# Minibinder variants against a bacterial deaminase-reductase domain protein

The target is a bacterial bifunctional deaminase-reductase C-terminal domain-containing protein from Bacillaceae.

Target sequence: MQAEVHVFIAVSLDGYIASEEDSLEWLFRQEQGGDTGYEAFYETIGTVVMGRRTYEWIKQEMTEGFPYADKPCWVLSRTIQHIPDAEVSRQSPADLVNELKQSAEKPIWIVGGGEVIRELLEADLIDRFQIAIAPVLIGRGVRLFPEGGYEHDLVLEGTRQFDEFVELTYRRKR

Starting binder: RRPRLPTFEEIDAILQRLTESALHLALTNILFLNEPSPDSKVTPETRRYRRRVLRRVWRRIRELQRRRRQ

The two are predicted to dock like this:
Amino acid sequence: MQAEVHVFIAVSLDGYIASEEDSLEWLFRQEQGGDTGYEAFYETIGTVVMGRRTYEWIKQEMTEGFPYADKPCWVLSRTIQHIPDAEVSRQSPADLVNELKQSAEKPIWIVGGGEVIRELLEADLIDRFQIAIAPVLIGRGVRLFPEGGYEHDLVLEGTRQFDEFVELTYRRKR
Amino acid sequence: RRPRLPTFEEIDAILQRLTESALHLALTNILFLNEPSPDSKVTPETRRYRRRVLRRVWRRIRELQRRRRQ
Repeated sequence: MQAEVHVFIAVSLDGYIASEEDSLEWLFRQEQGGDTGYEAFYETIGTVVMGRRTYEWIKQEMTEGFPYADKPCWVLSRTIQHIPDAEVSRQSPADLVNELKQSAEKPIWIVGGGEVIRELLEADLIDRFQIAIAPVLIGRGVRLFPEGGYEHDLVLEGTRQFDEFVELTYRRKR
Repeated sequence: RRPRLPTFEEIDAILQRLTESALHLALTNILFLNEPSPDSKVTPETRRYRRRVLRRVWRRIRELQRRRRQ
């Protein structure tokens, strides 16, 4: 009945979304024109949620339009009052997500960043994980799932291969 | 051994061969990055580099979207 919370992202086989010193070149070079699943995923999404820092990166670097302009978008911030591209919420990630689940009909996509994801993991509020595992070990960097106060069992929904990636889709176990 | 950072010219060459689908996956990963924890070793220089890569990924997406509309 309630809308689900979804995560979509690529990760190295050893669990990193970026090295501390590198671009995402390790990811770029693995892609060979296969279908990453982004378009199908994005079509399922009804609402986009992001942290303030992620929004600031968008505004600083993506000056030719807002990437999610065709969907309702929420930015979590206690300091920003009004922005042209999105609604602003002063609530915690968990409180905002719980509120949105009451009214949304389609999944809520958590774009990032990592602090928002950690808080939602600790609150057990992420329902579906669609993770593309790249065929590379990078050894250190920014983890997709940071250390935190959570431990969750998952149920496998599916797997898919594209190029040399393995996509895993897991759901929250009830 | 870690590879050296690509130049922006090298980045652009890579981005030219990516599909819009692949560019959006890359964009998703870049945007997932936020300020590191207080103990992070990510330097301001590395953050600036990543932001410049973000700009280039988005520019390429916009170019492909414009071509689709024409």

All structures here are computed models, and every binding outcome is a prediction drawn from them, not a measurement.

## Helix 2 and the N-terminal arm

N34A, at the end of binder helix 2, is predicted to strengthen binding over the start. The asparagine only grazes target R53 and G113, whereas alanine rests against target T54 and W57. Next door, binder E35 gains a hydrogen bond to the backbone of target R52. A small, helix-friendly side chain probably lets this turn seat better. This design becomes the baseline.

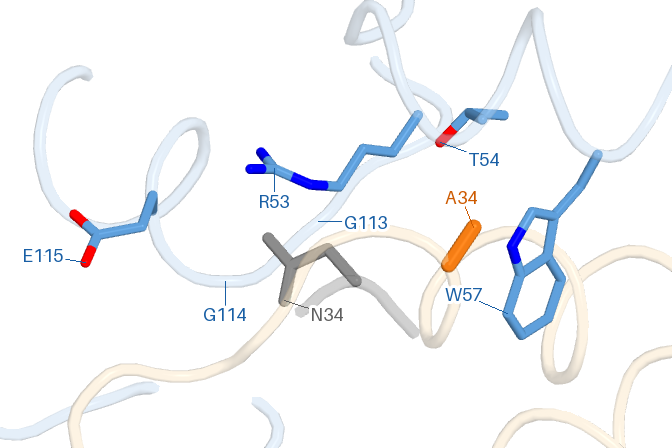
N34A, with the old side chain gray, the new one orange, and target residues including R53, T54 and W57 blue. The close-ups each come from a single predicted structure, whose polar contacts are dashed; some don't hold up in repeat predictions, and the text doesn't count them.

R2P, in the binder's N-terminal loop, leaves predicted binding unchanged. Arginine sits near the like-charged target R140, while proline has no lasting contact. Any repulsion there seems unimportant, and the baseline stays.

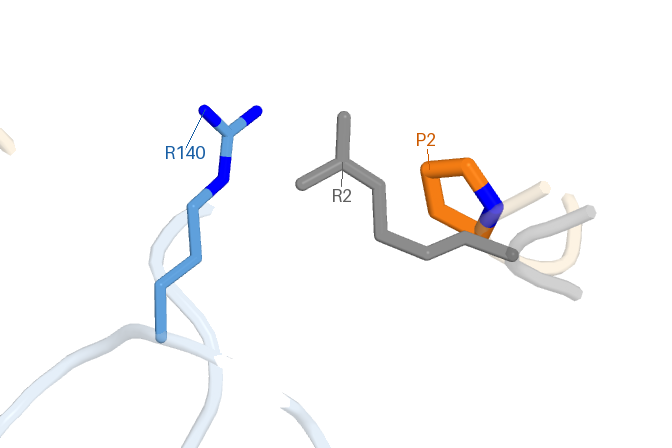
R2P with target R140.

L33D in helix 2 ranks about the same and is not kept. Leucine lies against target I17, A18, L24 and V142; aspartate just brushes I17 and V142. Trading hydrophobic packing for a charge is usually costly, and the contacts don't explain this tolerance.

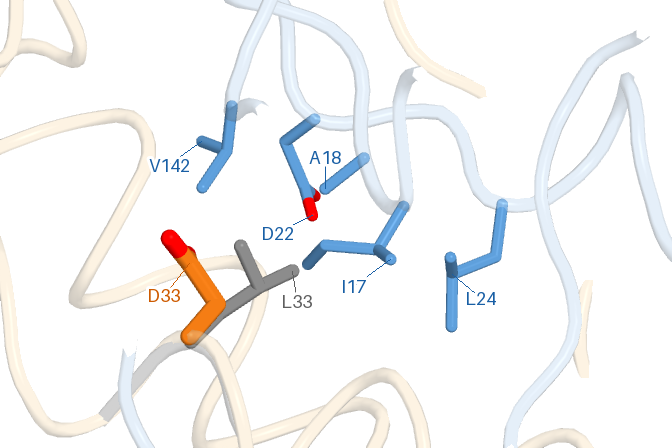
L33D with target I17, A18, L24 and V142.

Pairing S21V in helix 2 with E35Y in the following loop makes predicted binding much weaker. Valine keeps the main-chain hydrogen bond to target T36 and touches target E39, but lacks the hydroxyl through which serine also bonds to T36. Tyrosine only skims target R53, where glutamate bonds to the backbone of target R52, R53 and T54. Either mutation could contribute, and both are dropped.

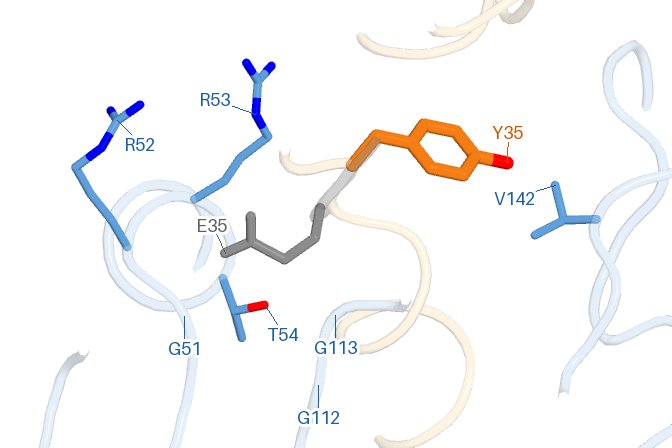
E35Y with target G51, R52, R53, T54 and G113.

With L5H in the N-terminal loop, predicted binding is unchanged. Leucine leans on target D22 and S23, while histidine hardly reaches target E21 and S23. This edge contact looks dispensable, though the baseline keeps L5.

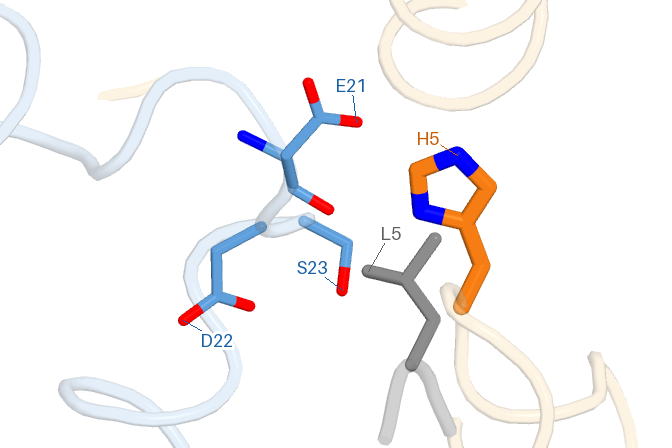
L5H with target E21, D22 and S23.

I14R in helix 1 ranks level with the baseline and is set aside. Isoleucine contacts target E25 and F28; arginine keeps F28, forms a salt bridge with E25 and reaches target R29. A surface salt bridge competes with water, which may be why it adds so little.

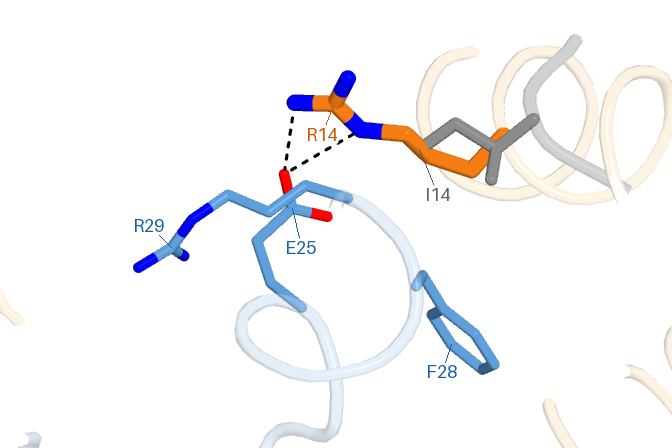
I14R with target E25, F28 and R29.

## Along the three helices

R50E with W58K, both in helix 3, is expected to reduce affinity. Glutamate still touches target W57 but loses arginine's salt bridge to target D22 and hydrogen bond to the target S19 backbone. Lysine trades tryptophan's packing against target M62 and P67 for hydrogen bonds to the backbone of target I58, E61 and G65. The lost aromatic surface or a new negative charge near the target's acidic loop could be responsible. Neither mutation is kept.

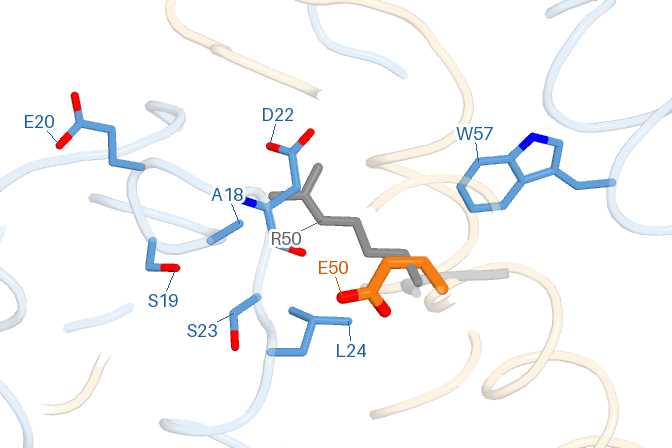
R50E with target S19, D22 and W57.

A22R, early in helix 2, makes no appreciable difference to predicted binding. Alanine touches only target E31, while arginine bonds to the backbone of target L27 and E31, lies along target Q32, T36 and F165, and pairs with target D163. Contacts lost elsewhere may offset these additions, and the baseline keeps A22.

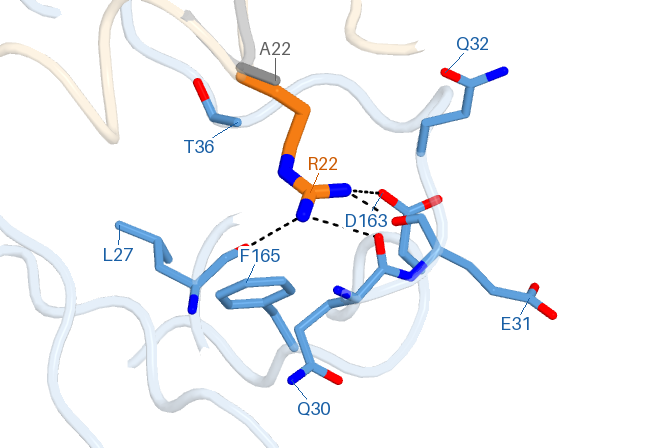
A22R with target L27, E31, Q32, D163 and F165.

The design combining H24Q in helix 2 and R67E in helix 3 ranks about the same. Glutamine sits against target Y38 as histidine does, so the ring seems optional. Binder position 67 has no stable contact with either charge. Both mutations are left out.

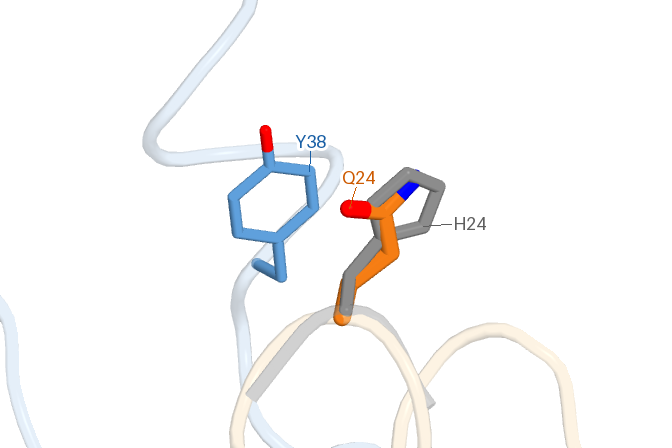
H24Q with target Y38.

Predicted binding is unchanged by I14L in helix 1. Leucine preserves the contacts with target E25 and F28 and adds target R29. Apparently several side chains with a hydrocarbon stretch can cover this patch, and binder I14 stays.

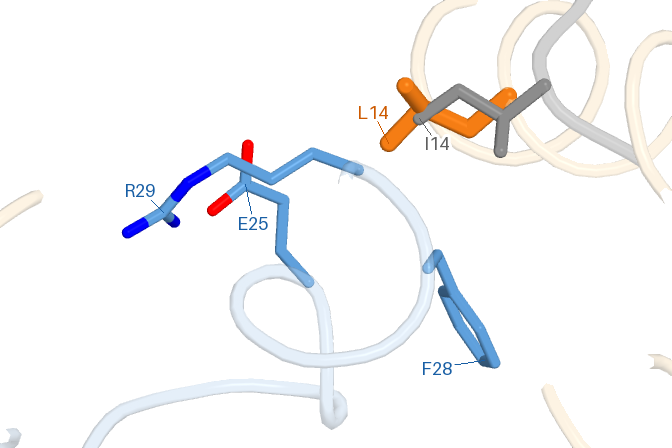
I14L with target E25, F28 and R29.

## The loop between helices 2 and 3, and its surroundings

S40R in this loop, together with R47K in helix 3, ranks no better or worse. Serine's faint contact with target V142 gives way to a salt bridge with target E20. Lysine avoids the old arginine's closeness to target R53, a like charge, but largely loses target W57. These effects may cancel, and the baseline stands.

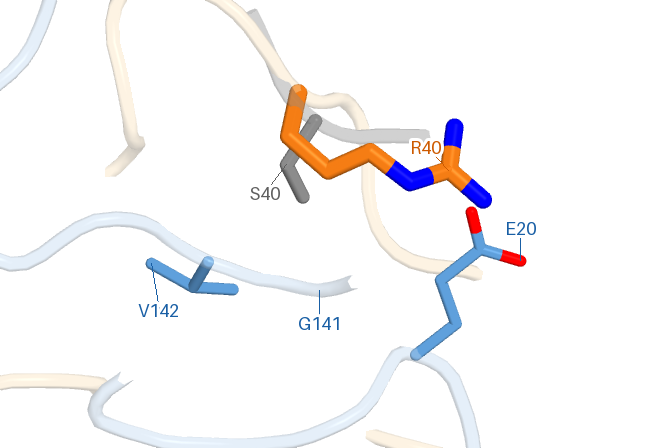
S40R with target E20, G141 and V142.

N29Q in helix 2 plus D39S in the loop leaves predicted affinity where it is. Glutamine retains asparagine's contacts with target I9, A10 and L27, including the A10 backbone hydrogen bond, and also reaches target L24 and the target I17 backbone. Either amide seems to suit this site. Binder position 39 stays unengaged, and neither mutation carries forward.

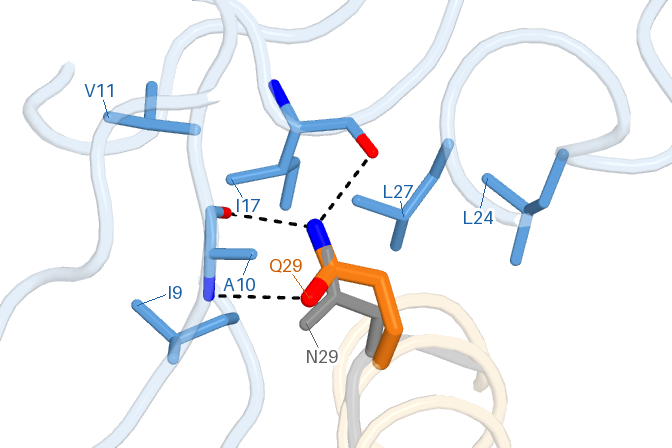
N29Q with target I9, A10, I17, L24 and L27.

E35D in the loop with Y49K in helix 3 ranks alongside the baseline and is not adopted. The shorter acid stays against target R53 but gives up its bonds to the target R52–T54 backbone, while its main chain bonds to target G114. Lysine meets target S23 and pairs with target E25, where tyrosine has no steady partner. The mutations may compensate, or each may matter little.

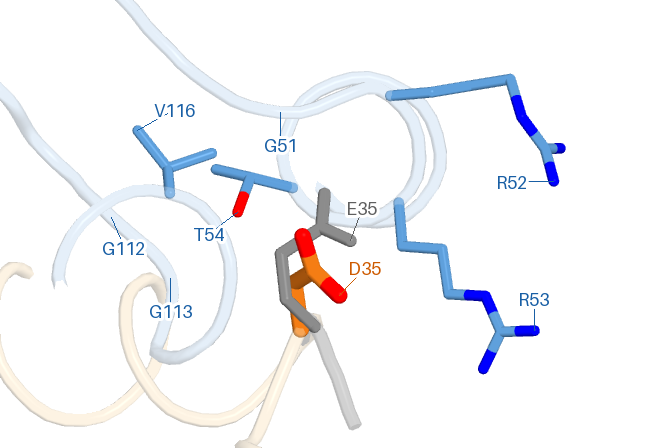
E35D with target G51, R52, R53 and T54.

D39G alone leaves predicted binding unchanged. Neither residue holds a target contact in this loop, which fits the outcome, and the baseline keeps its aspartate.

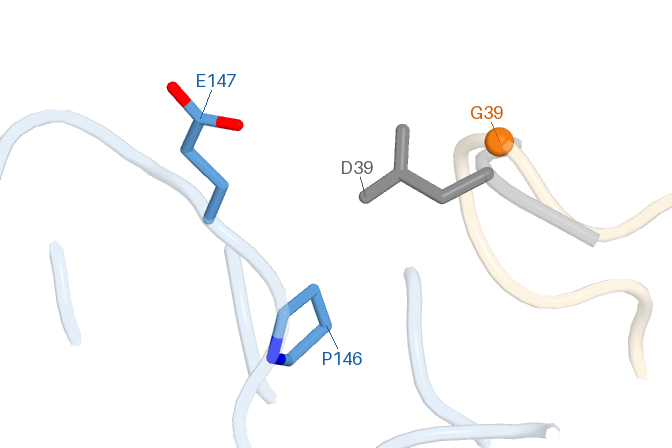
D39G with target P146 and E147.

The loop mutations L5A and D39A together rank about the same and are passed over. Leucine's packing against target D22 and S23 shrinks to a glancing touch on D22, and binder position 39 again has no regular partner. Neither side chain appears essential in this baseline.

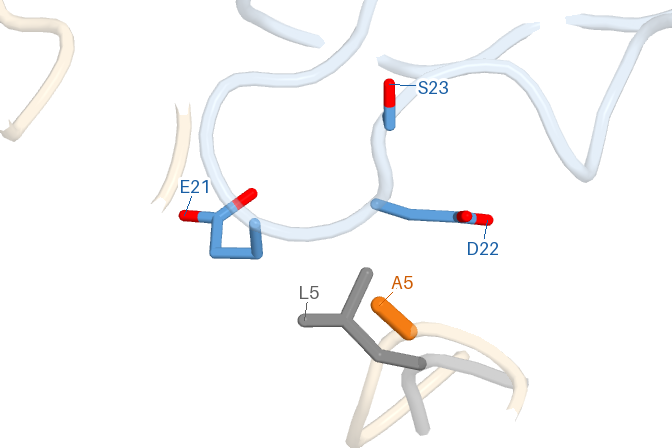
L5A with target E21, D22 and S23.

With V42A in the loop and R50L in helix 3, predicted binding is improved. Valine scarcely meets target E20 and V142, whereas alanine makes a backbone-to-backbone hydrogen bond with E20 and nestles against target E21 and D22. Leucine keeps target W57 while giving up arginine's bonds to target S19 and D22. The smaller residue may let the loop approach, and leucine may suit the tryptophan face, but their effects can't be separated. Both join N34A in the baseline.

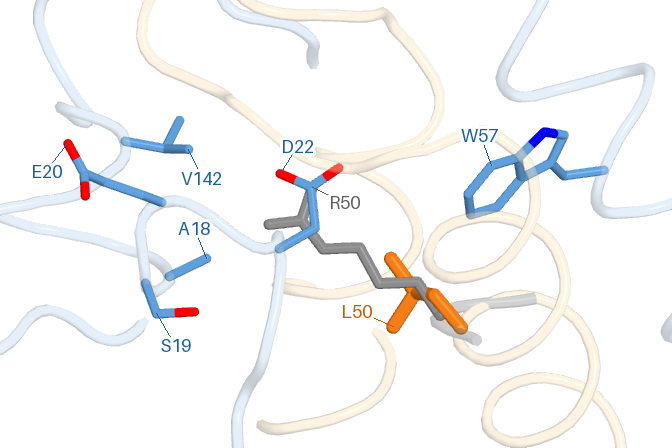
R50L with target S19, E20, D22 and W57.

F32L in helix 2 with E35W in the loop ranks level with this new baseline. Leucine retains phenylalanine's contacts with target I9, I17 and I117, loses target G112 and L144, and gains a main-chain bond to target G114. Tryptophan lies against target R53 and E115 without glutamate's hydrogen bonds to the target backbone. New contacts may make up for the old, and neither mutation is retained.

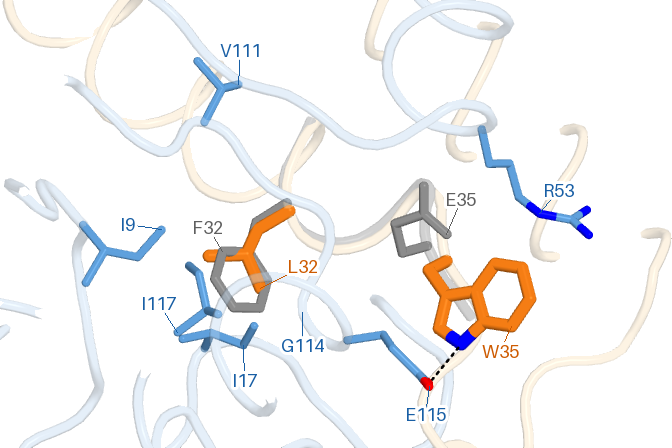
F32L and E35W with target I9, I17, R53, E115 and I117.

## The whole interface

The best design overall carries N34A, V42A and R50L. It ranks far better than the start, and its interface is modelled with confidence.

Final binder: RRPRLPTFEEIDAILQRLTESALHLALTNILFLAEPSPDSKATPETRRYLRRVLRRVWRRIRELQRRRRQ

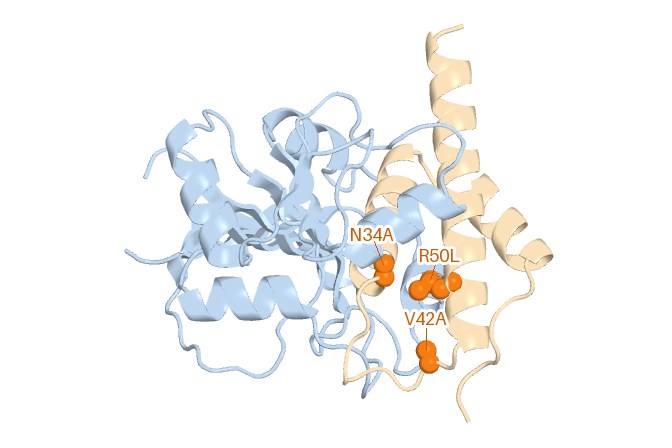
The final complex, with the target pale blue, the binder pale orange and side chains that differ from the start as orange spheres.

## What this target wants

The predictions favor a largely hydrophobic helix 2, with binder L25, L31 and F32 covering target F8, I9, I17, I58 and I117. An amide at binder position 29 reaches the target backbone, and alanine is preferred to asparagine at position 34, beside target T54 and W57. Binder I11, I14, A26 and V53 surround target F28. Several of these roles rest on modelled contacts alone.

Farther along the binder, a small residue at 42 paired with leucine at 50 is favored. Binder S21, bonded to target T36, and W58, against target M62 and P67, look worth keeping.

The combinations to avoid are S21V with E35Y and R50E with W58K. Because binder position 35 accepts aspartate or tryptophan in other pairs, losing the S21 hydroxyl is the likelier cause of the large predicted drop, though no design isolates it. Extra salt bridges from binder positions 14, 22, 40 and 49 bring no clear predicted gain in these designs; close fit appears to count for more.